# Side-chain changes in a minibinder against an HMA domain-containing protein

The target is an HMA domain-containing protein from Micrococcales.

Target sequence: MTTSTFKITGLTCGHCVNAVKEEVGELAGVESAEVELVKGGESTLTIQADRALTKADIAPAIEEAGESYAIVG

Starting binder sequence: SPKARKAAIEAWKKSELFVEVIEDFADKFIAKGGKPKDIDKAASEGGELLLDVAKAKGKKSINDLPVDEVKAVLDDAADVFVERARHQ

Predicted complex (target, then binder):
């Protein structure tokens, strides 16, 4: 398994985190996703998958979880 | 204009007021049968209502509204969203 880490802005509550985890978890090859929530700041998304993921790979899942969320690193 | 309204809602979603109310809104939205992936969209629809309320009260922005009123309007927006989703 390969770990990919991203910084996400716009996440403000646990339910929003659950939406991100659900959408990211539906991507092909993803085994798990965890979020360290920083309300109103840069939260950390950590993904275990069968390959290294890029920003472009996860962008559709983040957009589906919420248009206000942005990948910043 | 539609672009100005969208920008105002996005600005509100970055505000301290939004951080203060969003967890309460999300809890209630889920309890009403809302889905987690729809929270952000439902909050945006609530933002549209809040812009209308602010305008009706002569306020320049959503951030000028009392927190309790913002929460009440968002609760109404959640009801509308969930009810509409059931009939689609």
């Amino acid at each position: 398994m390969t770990t990919s880490t991203f910084k996400i802005t716009g996440l403000t509550c646990g339910h929003c985190v659950n939406a991100v985890k659900e959408e990211v978890g539906e991507l092909a090859g993803v085994e798990s996703a965890e979020v360290e929530l920083v309300k109103g700041g840069e939260s950390t998304l950590t993904i275990q998958a069968d390959r290294a993921l890029t920003k472009a790979d996860i962008a559709p899942a983040i957009e589906e979880a919420g248009e206000s969320y942005a990948i910043v690193g | 204009s539609p672009k100005a309204r969208k920008a105002a809602i996005e600005a509100w979603k970055k505000s301290e007021l939004f951080v203060e109310v969003i967890e309460d809104f999300a809890d209630k939205f889920i309890a009403k049968g809302g889905k987690p992936k729809d929270i952000d969209k439902a909050a945006s629809e609530g933002g549209e209502l809040l812009l209308d309320v602010a305008k009706a009260k002569g306020k320049k922005s959503i951030n000028d509204l009392p927190v309790d009123e913002v929460k009440a309007v968002l609760d109404d927006a959640a009801d509308v969203f969930v009810e509409r989703a059931r009939h689609q």

All structures and binding effects described here are computed predictions rather than measurements.

## Binder helices 2 and 3 near target His15

In step 1, p.Lys37Tyr with p.Ile39His is predicted to impair binding severely. In the parent, here the starting design, both positions lie in helix 3: Lys37 forms a salt bridge with target Glu64, and Ile39 rests against target His15. The variant cannot be placed reliably on the target. Tyrosine gives up the positive charge and histidine replaces a hydrophobic side chain with a polar ring, so either could be responsible. Neither is kept.

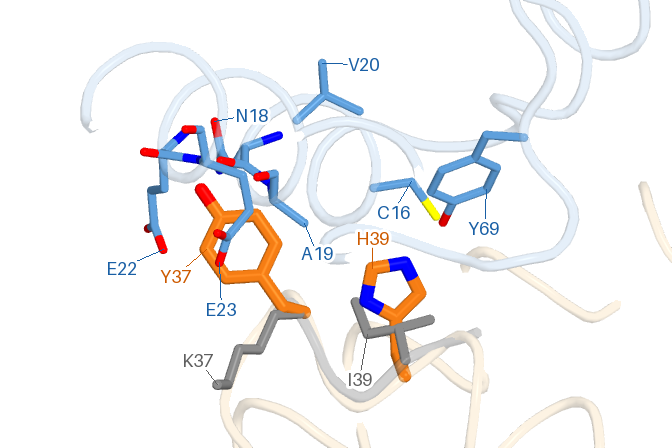
The p.Lys37Tyr and p.Ile39His variant is overlaid on the parent's pose near target Ala19, Glu22 and Glu23, with old side chains gray, new ones orange and target residues blue. Here and below, any dashes link polar atoms that lie close in one sampled model; some don't hold up in repeat predictions, and the text doesn't count them.

If the binder carries p.Ala26Gln and p.Ile39Asn (step 2), it is expected to bind far less strongly. Ala26 in helix 2 and Ile39 in helix 3 both touch target His15 in the parent, whereas the variant has no dependable pose. Two polar amides may be poor substitutes for the nonpolar surface around that ring. The parent stands.

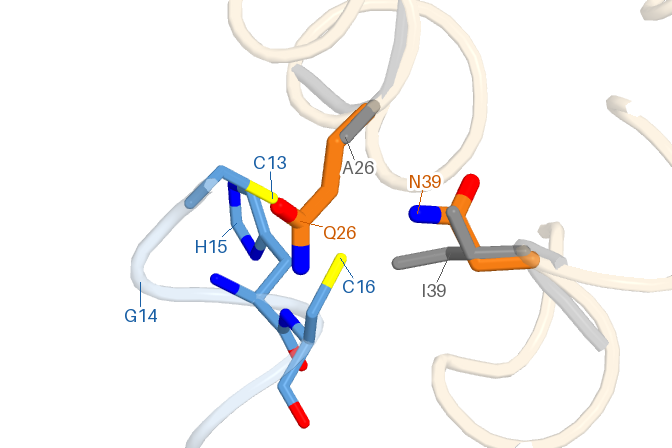
The p.Ala26Gln and p.Ile39Asn variant is overlaid on the parent's pose beside target Cys13, His15 and Cys16.

## The surface facing target Cys13 and the loops

Introduced together in step 3, p.Glu23Asp, p.Asp40Asn and p.Arg86Lys are a predicted setback for binding. Binder Glu23 touches target Cys13 and pairs with target Lys39. Binder Asp40 lies against target Gly66, Ser68 and Tyr69, hydrogen-bonding to Ser68 and to the backbone of Glu67 and Ser68. Arg86, in binder helix 4, has no stable contact. Shortening one acid or neutralizing the other could disturb these interactions, but the variant's placement is uncertain, and it is discarded.

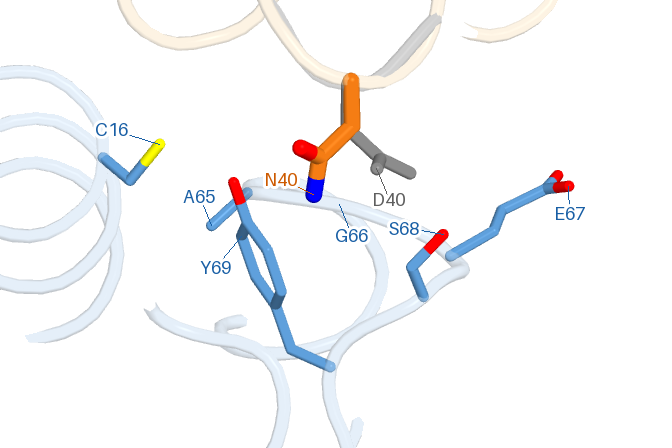
The variant carrying p.Asp40Asn is overlaid on the parent's pose beside target Gly66, Glu67, Ser68 and Tyr69.

Step 4, p.Glu23Pro alone, appears from the prediction to impair binding. No reliable complex emerges. Proline cannot reproduce the salt bridge to target Lys39 and, lacking a backbone NH, may also distort binder helix 2 beside target Cys13. Glutamate is retained.

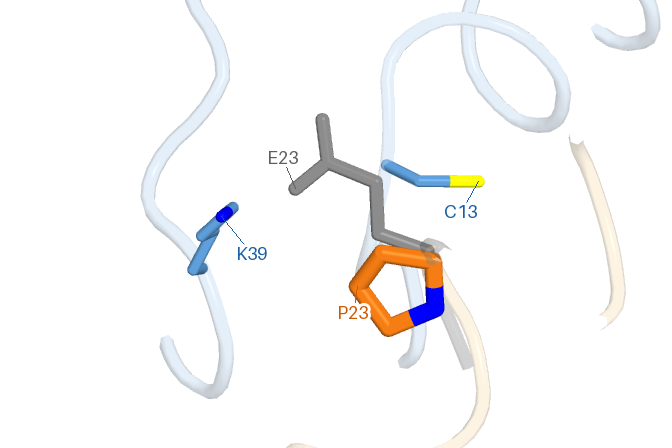
The p.Glu23Pro change is shown with target Cys13 and Lys39.

With only p.Ala26Gln (step 5), the binder is expected to bind far less strongly. Alanine's methyl group meets target His15, while the glutamine variant finds no well-defined pose, suggesting too little room for a long polar side chain. This change suffices for a large predicted loss, which leaves the separate effect of p.Ile39Asn in step 2 unknown. Alanine stays.

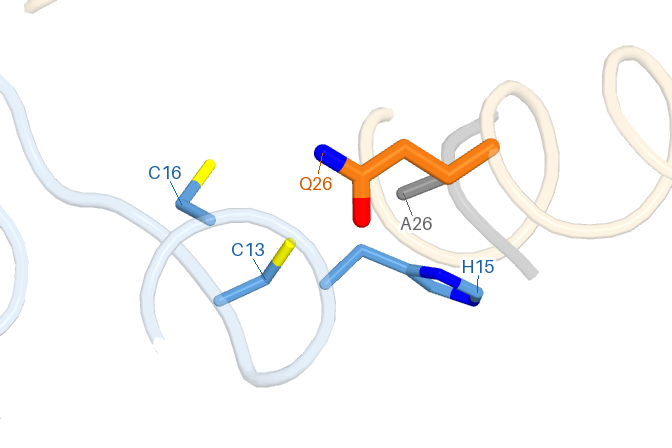
The p.Ala26Gln change is shown with target Cys13, His15 and Cys16.

In step 6, p.Glu23Ser with p.Ile30Leu is a computed setback for binding. Serine is too short and uncharged to replace the salt bridge to target Lys39. Leucine keeps the hydrophobicity of binder Ile30 but branches differently, which could alter the fit against target His15. With no trustworthy pose, these effects cannot be separated, and both changes are dropped.

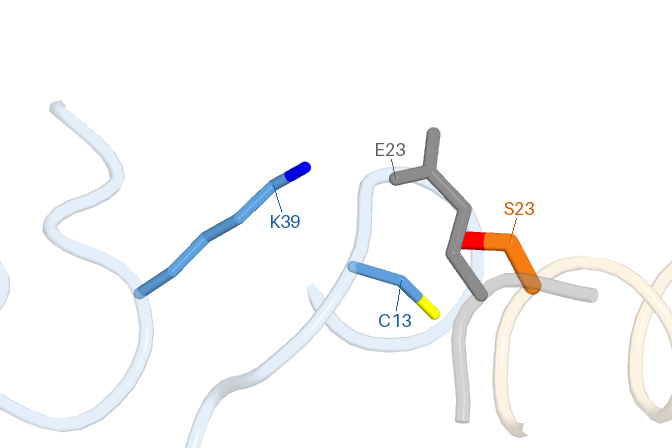
The p.Glu23Ser change is shown with target Cys13 and Lys39.

Step 7 combines p.Pro36Val, p.Leu49Arg and p.Ala72Asp, and is predicted to impair binding. Of the three parent residues, only Pro36 in helix 3 steadily touches the target, at Ala19. Valine is likewise small and nonpolar, so the parent's contacts offer no clear explanation, and the variant's own are unresolved. The parent is unchanged.

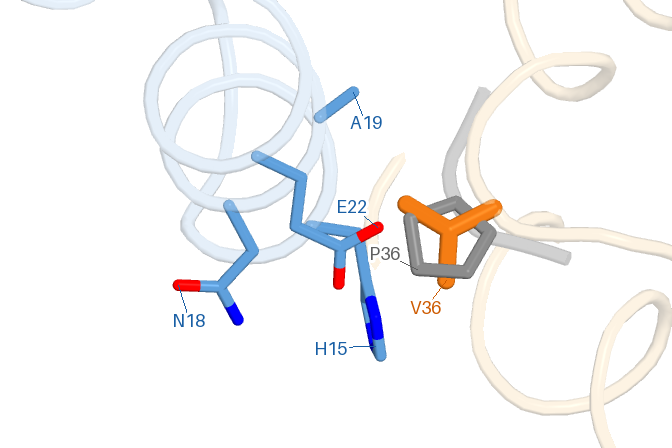
The p.Pro36Val change is shown with target His15, Asn18, Ala19 and Glu22.

If edited by p.Lys13Gly, p.Phe18Lys and p.Glu23His (step 8), the binder is expected to bind far less strongly. In the parent, Lys13 in helix 1 hydrogen-bonds to target Ser68, Phe18 in helix 2 leans on target Thr12, and Glu23 pairs with target Lys39. The changes remove a donor, an aromatic ring and a negative charge at once, plausibly explaining why the variant lacks a settled pose. None is kept.

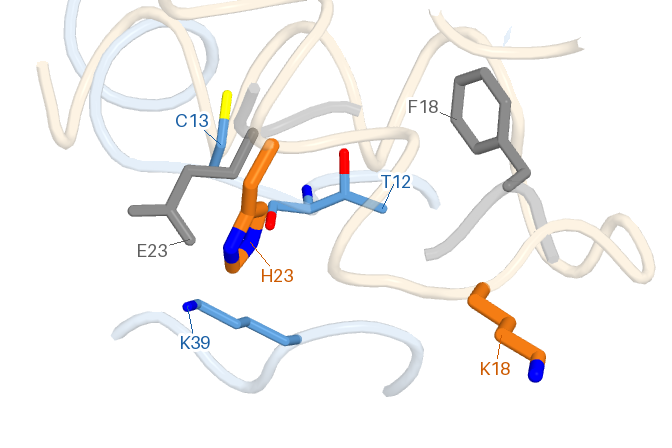
The variant carrying p.Glu23His and p.Phe18Lys is overlaid on the parent's pose near target Thr12, Cys13 and Lys39.

Introduced in step 9, p.Glu20Lys, p.Asp40Asn and p.Ala56Glu are a predicted setback for binding. Binder Glu20 and Ala56 make no lasting target contact, so suspicion falls on Asp40, also replaced in step 3. A carboxylate accepts hydrogen bonds through both oxygens and may suit the target backbone at Glu67 and Ser68 better than an amide does. However, p.Asp40Asn is never tested alone, and the pose is again uncertain. The set is rejected.

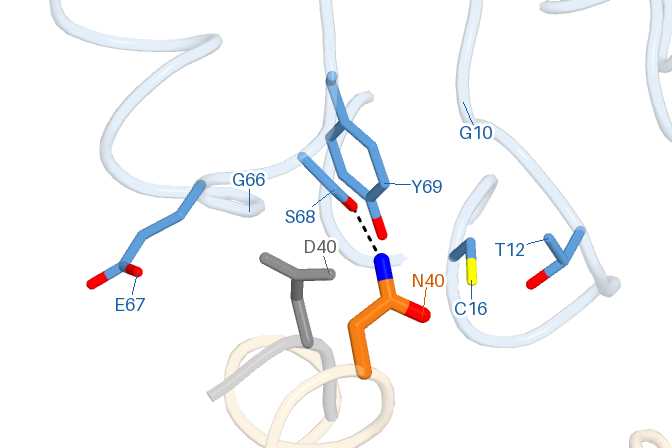
The p.Asp40Asn change is shown with target Thr12, Cys16 and the stretch from Gly66 to Tyr69.

## The start of binder helix 3 and the interface rim

Step 10, comprising p.Lys35Arg, p.Pro36Arg and p.Asp79Thr, appears in the model to improve binding. Where binder Pro36 touches only target Ala19, Arg36 also reaches target Asn18 and forms a salt bridge with target Glu22. Binder positions 35, in a loop, and 79, in helix 4, have no steady contact before or after. The new charge pair is the likeliest cause, although it is not isolated. All three changes enter the parent.

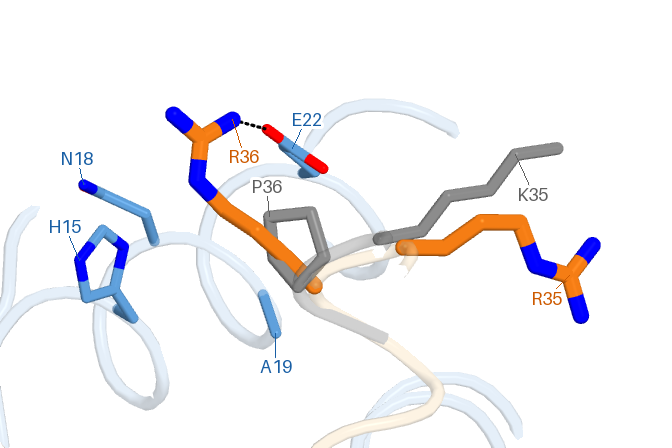
The p.Pro36Arg and p.Lys35Arg changes are shown with target His15, Asn18, Ala19 and Glu22.

With p.Val19Ile and p.Leu49Arg (step 11), the binder is expected to bind more strongly. Binder Val19, in helix 2, only grazes target Thr12, Lys39 and Gly40, and Ile19 grazes Gly40 alone. Binder position 49 has no steady contact with either side chain, so the contacts do not explain the gain. Both changes are carried forward, including the p.Leu49Arg discarded with its partners in step 7.

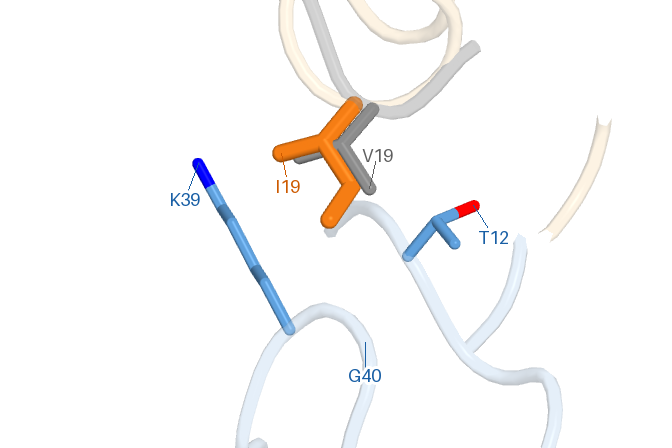
The p.Val19Ile change is shown with target Thr12, Lys39 and Gly40.

## The target-facing side of binder helix 2 and its surroundings

In step 12, p.Glu23Trp, p.Ala26Pro and p.Ile30Thr together are a large predicted setback for binding. Tryptophan removes the acidic partner of target Lys39, proline may kink the helix where it meets target His15, and threonine offers that ring less nonpolar surface than isoleucine does. Any of these could explain the absence of a credible pose. The parent is retained.

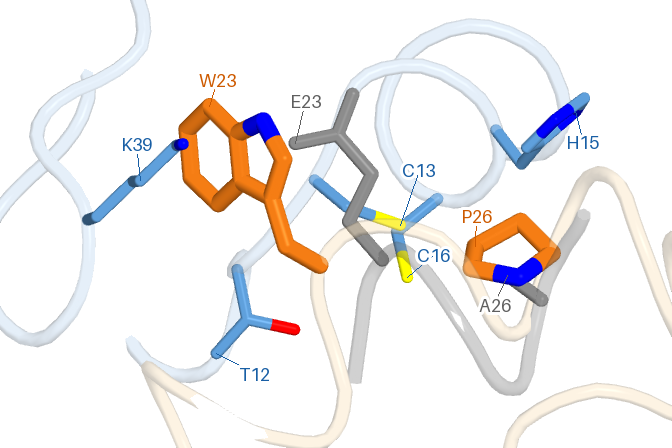
The variant carrying p.Glu23Trp and p.Ala26Pro is overlaid on the parent's pose near target Cys13, His15 and Lys39.

Step 13, p.Phe29Leu with p.Ser44Thr, is predicted to improve binding. Binder position 29 makes no persistent target contact as either residue. In binder helix 3, Ser44 hydrogen-bonds to target Glu67, whereas Thr44 has no steady contact. That bond therefore seems dispensable, but the contacts leave the gain unexplained. Both changes join the parent.

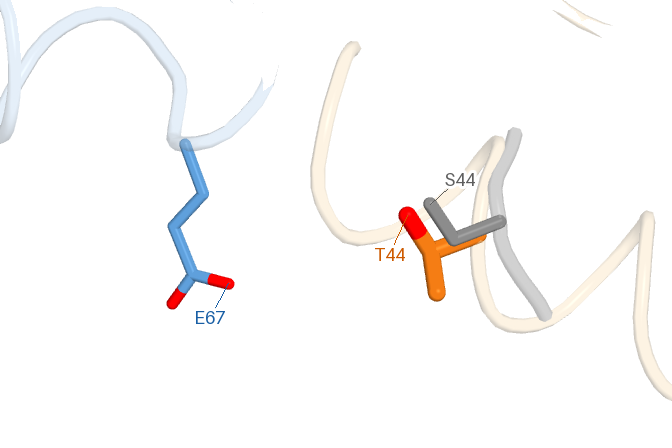
The p.Ser44Thr change is shown with target Glu67.

If edited by p.Phe18Ser alone (step 14), the binder is expected to bind far less strongly. The phenyl ring lies against target Thr12 in the parent, and the serine variant cannot be positioned with confidence. Together with the lysine in step 8, this suggests a need for hydrophobic bulk, either to cover Thr12 or to support the binder's own fold. Phenylalanine stays.

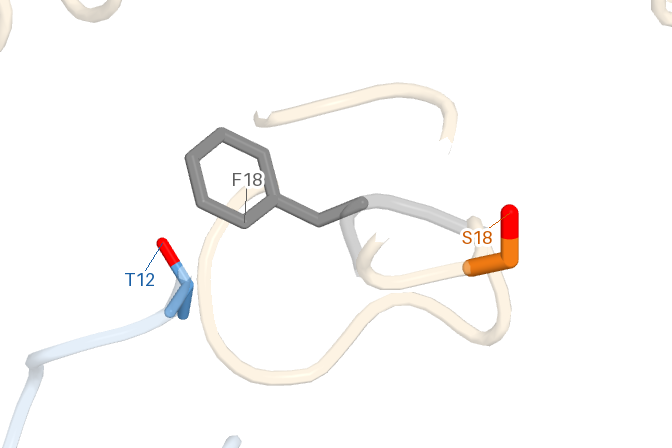
The p.Phe18Ser change is shown with target Thr12.

## The surface facing target Asn18, Ala19 and Glu22

Introduced alone in step 15, p.Arg36Asn is a predicted improvement for binding. Binder Asn36 keeps arginine's contacts with target Asn18 and Ala19, and exchanges the salt bridge to target Glu22 for close packing and a hydrogen bond. A positive charge thus seems unnecessary, and a compact donor may engage Glu22 at less cost in flexibility. The change is adopted.

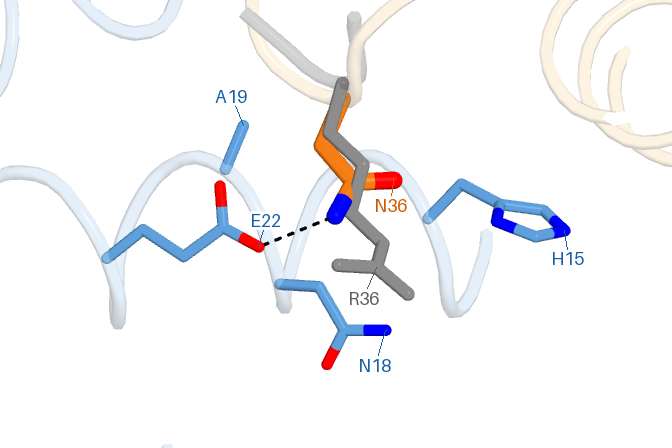
The p.Arg36Asn change is shown with target His15, Asn18, Ala19 and Glu22.

Step 16, combining p.Trp12Phe, p.Glu20Ala and p.Asn36Pro, appears from the computation to impair binding. Binder Pro36 still touches target Asn18 and Ala19 but loses both the packing and the hydrogen bond with Glu22. Binder positions 12 and 20 have no steady contact in either form, while binder Ile19 gains one with target Thr12. Losing Glu22 is a plausible cause, though the other changes may contribute. The parent stands.

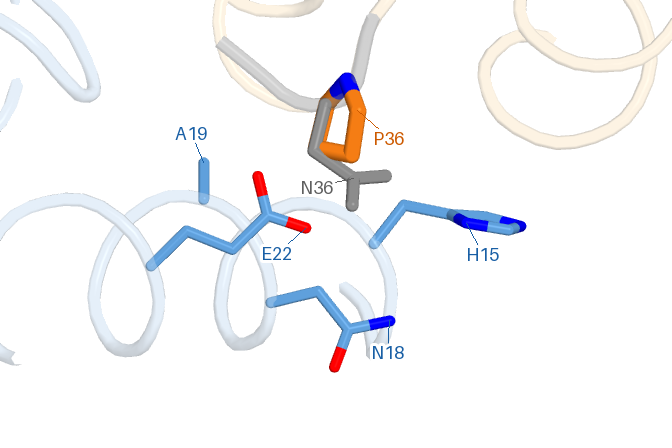
The p.Asn36Pro change is shown with target His15, Asn18, Ala19 and Glu22.

## The complete interface

The best design is that of step 15, which has a confidently modelled interface and is predicted to bind far better than the starting binder. Relative to the start, it carries p.Val19Ile, p.Phe29Leu, p.Lys35Arg, p.Pro36Asn, p.Ser44Thr, p.Leu49Arg and p.Asp79Thr.

Final binder sequence: SPKARKAAIEAWKKSELFIEVIEDFADKLIAKGGRNKDIDKAATEGGERLLDVAKAKGKKSINDLPVDEVKAVLDDAATVFVERARHQ

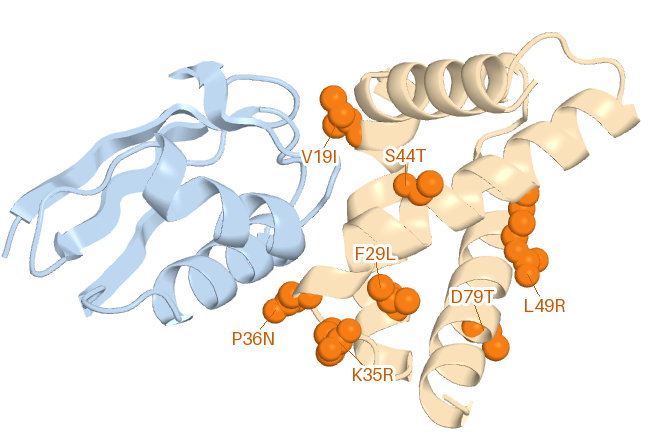
The whole final complex is shown with the target pale blue, the binder pale orange and side chains that differ from the start as orange spheres.

The predictions favor a binder that surrounds target His15 with a small residue at position 26 and the hydrophobic Ile30 and Ile39, while Asp27 supplies a hydrogen bond. Binder Phe18 and Ile22 provide nonpolar cover for target Thr12, with Ile22 also reaching Cys13. At binder position 36, they favor a hydrogen-bond donor that reaches target Glu22, with asparagine preferred to arginine.

The favored design also retains binder Glu23 opposite target Lys39, binder Lys37 opposite target Glu23 and Glu64, and binder Lys13 bonded to target Ser68. Binder Asp40 holds the target loop from Gly66 to Tyr69, despite the nearby like charge of Glu67. Support for Lys13, Ile30, Lys37, Ile39 and Asp40 comes only from contacts and combined changes, and Ile22 and Asp27 are never varied.

The clearest changes to avoid, each predicted to weaken binding on its own, are glutamine at binder position 26, serine at 18 and proline at 23. More tentatively, the predictions argue against polar replacements for the isoleucines beside target His15 and against removing the binder's charges at positions 23, 37 and 40.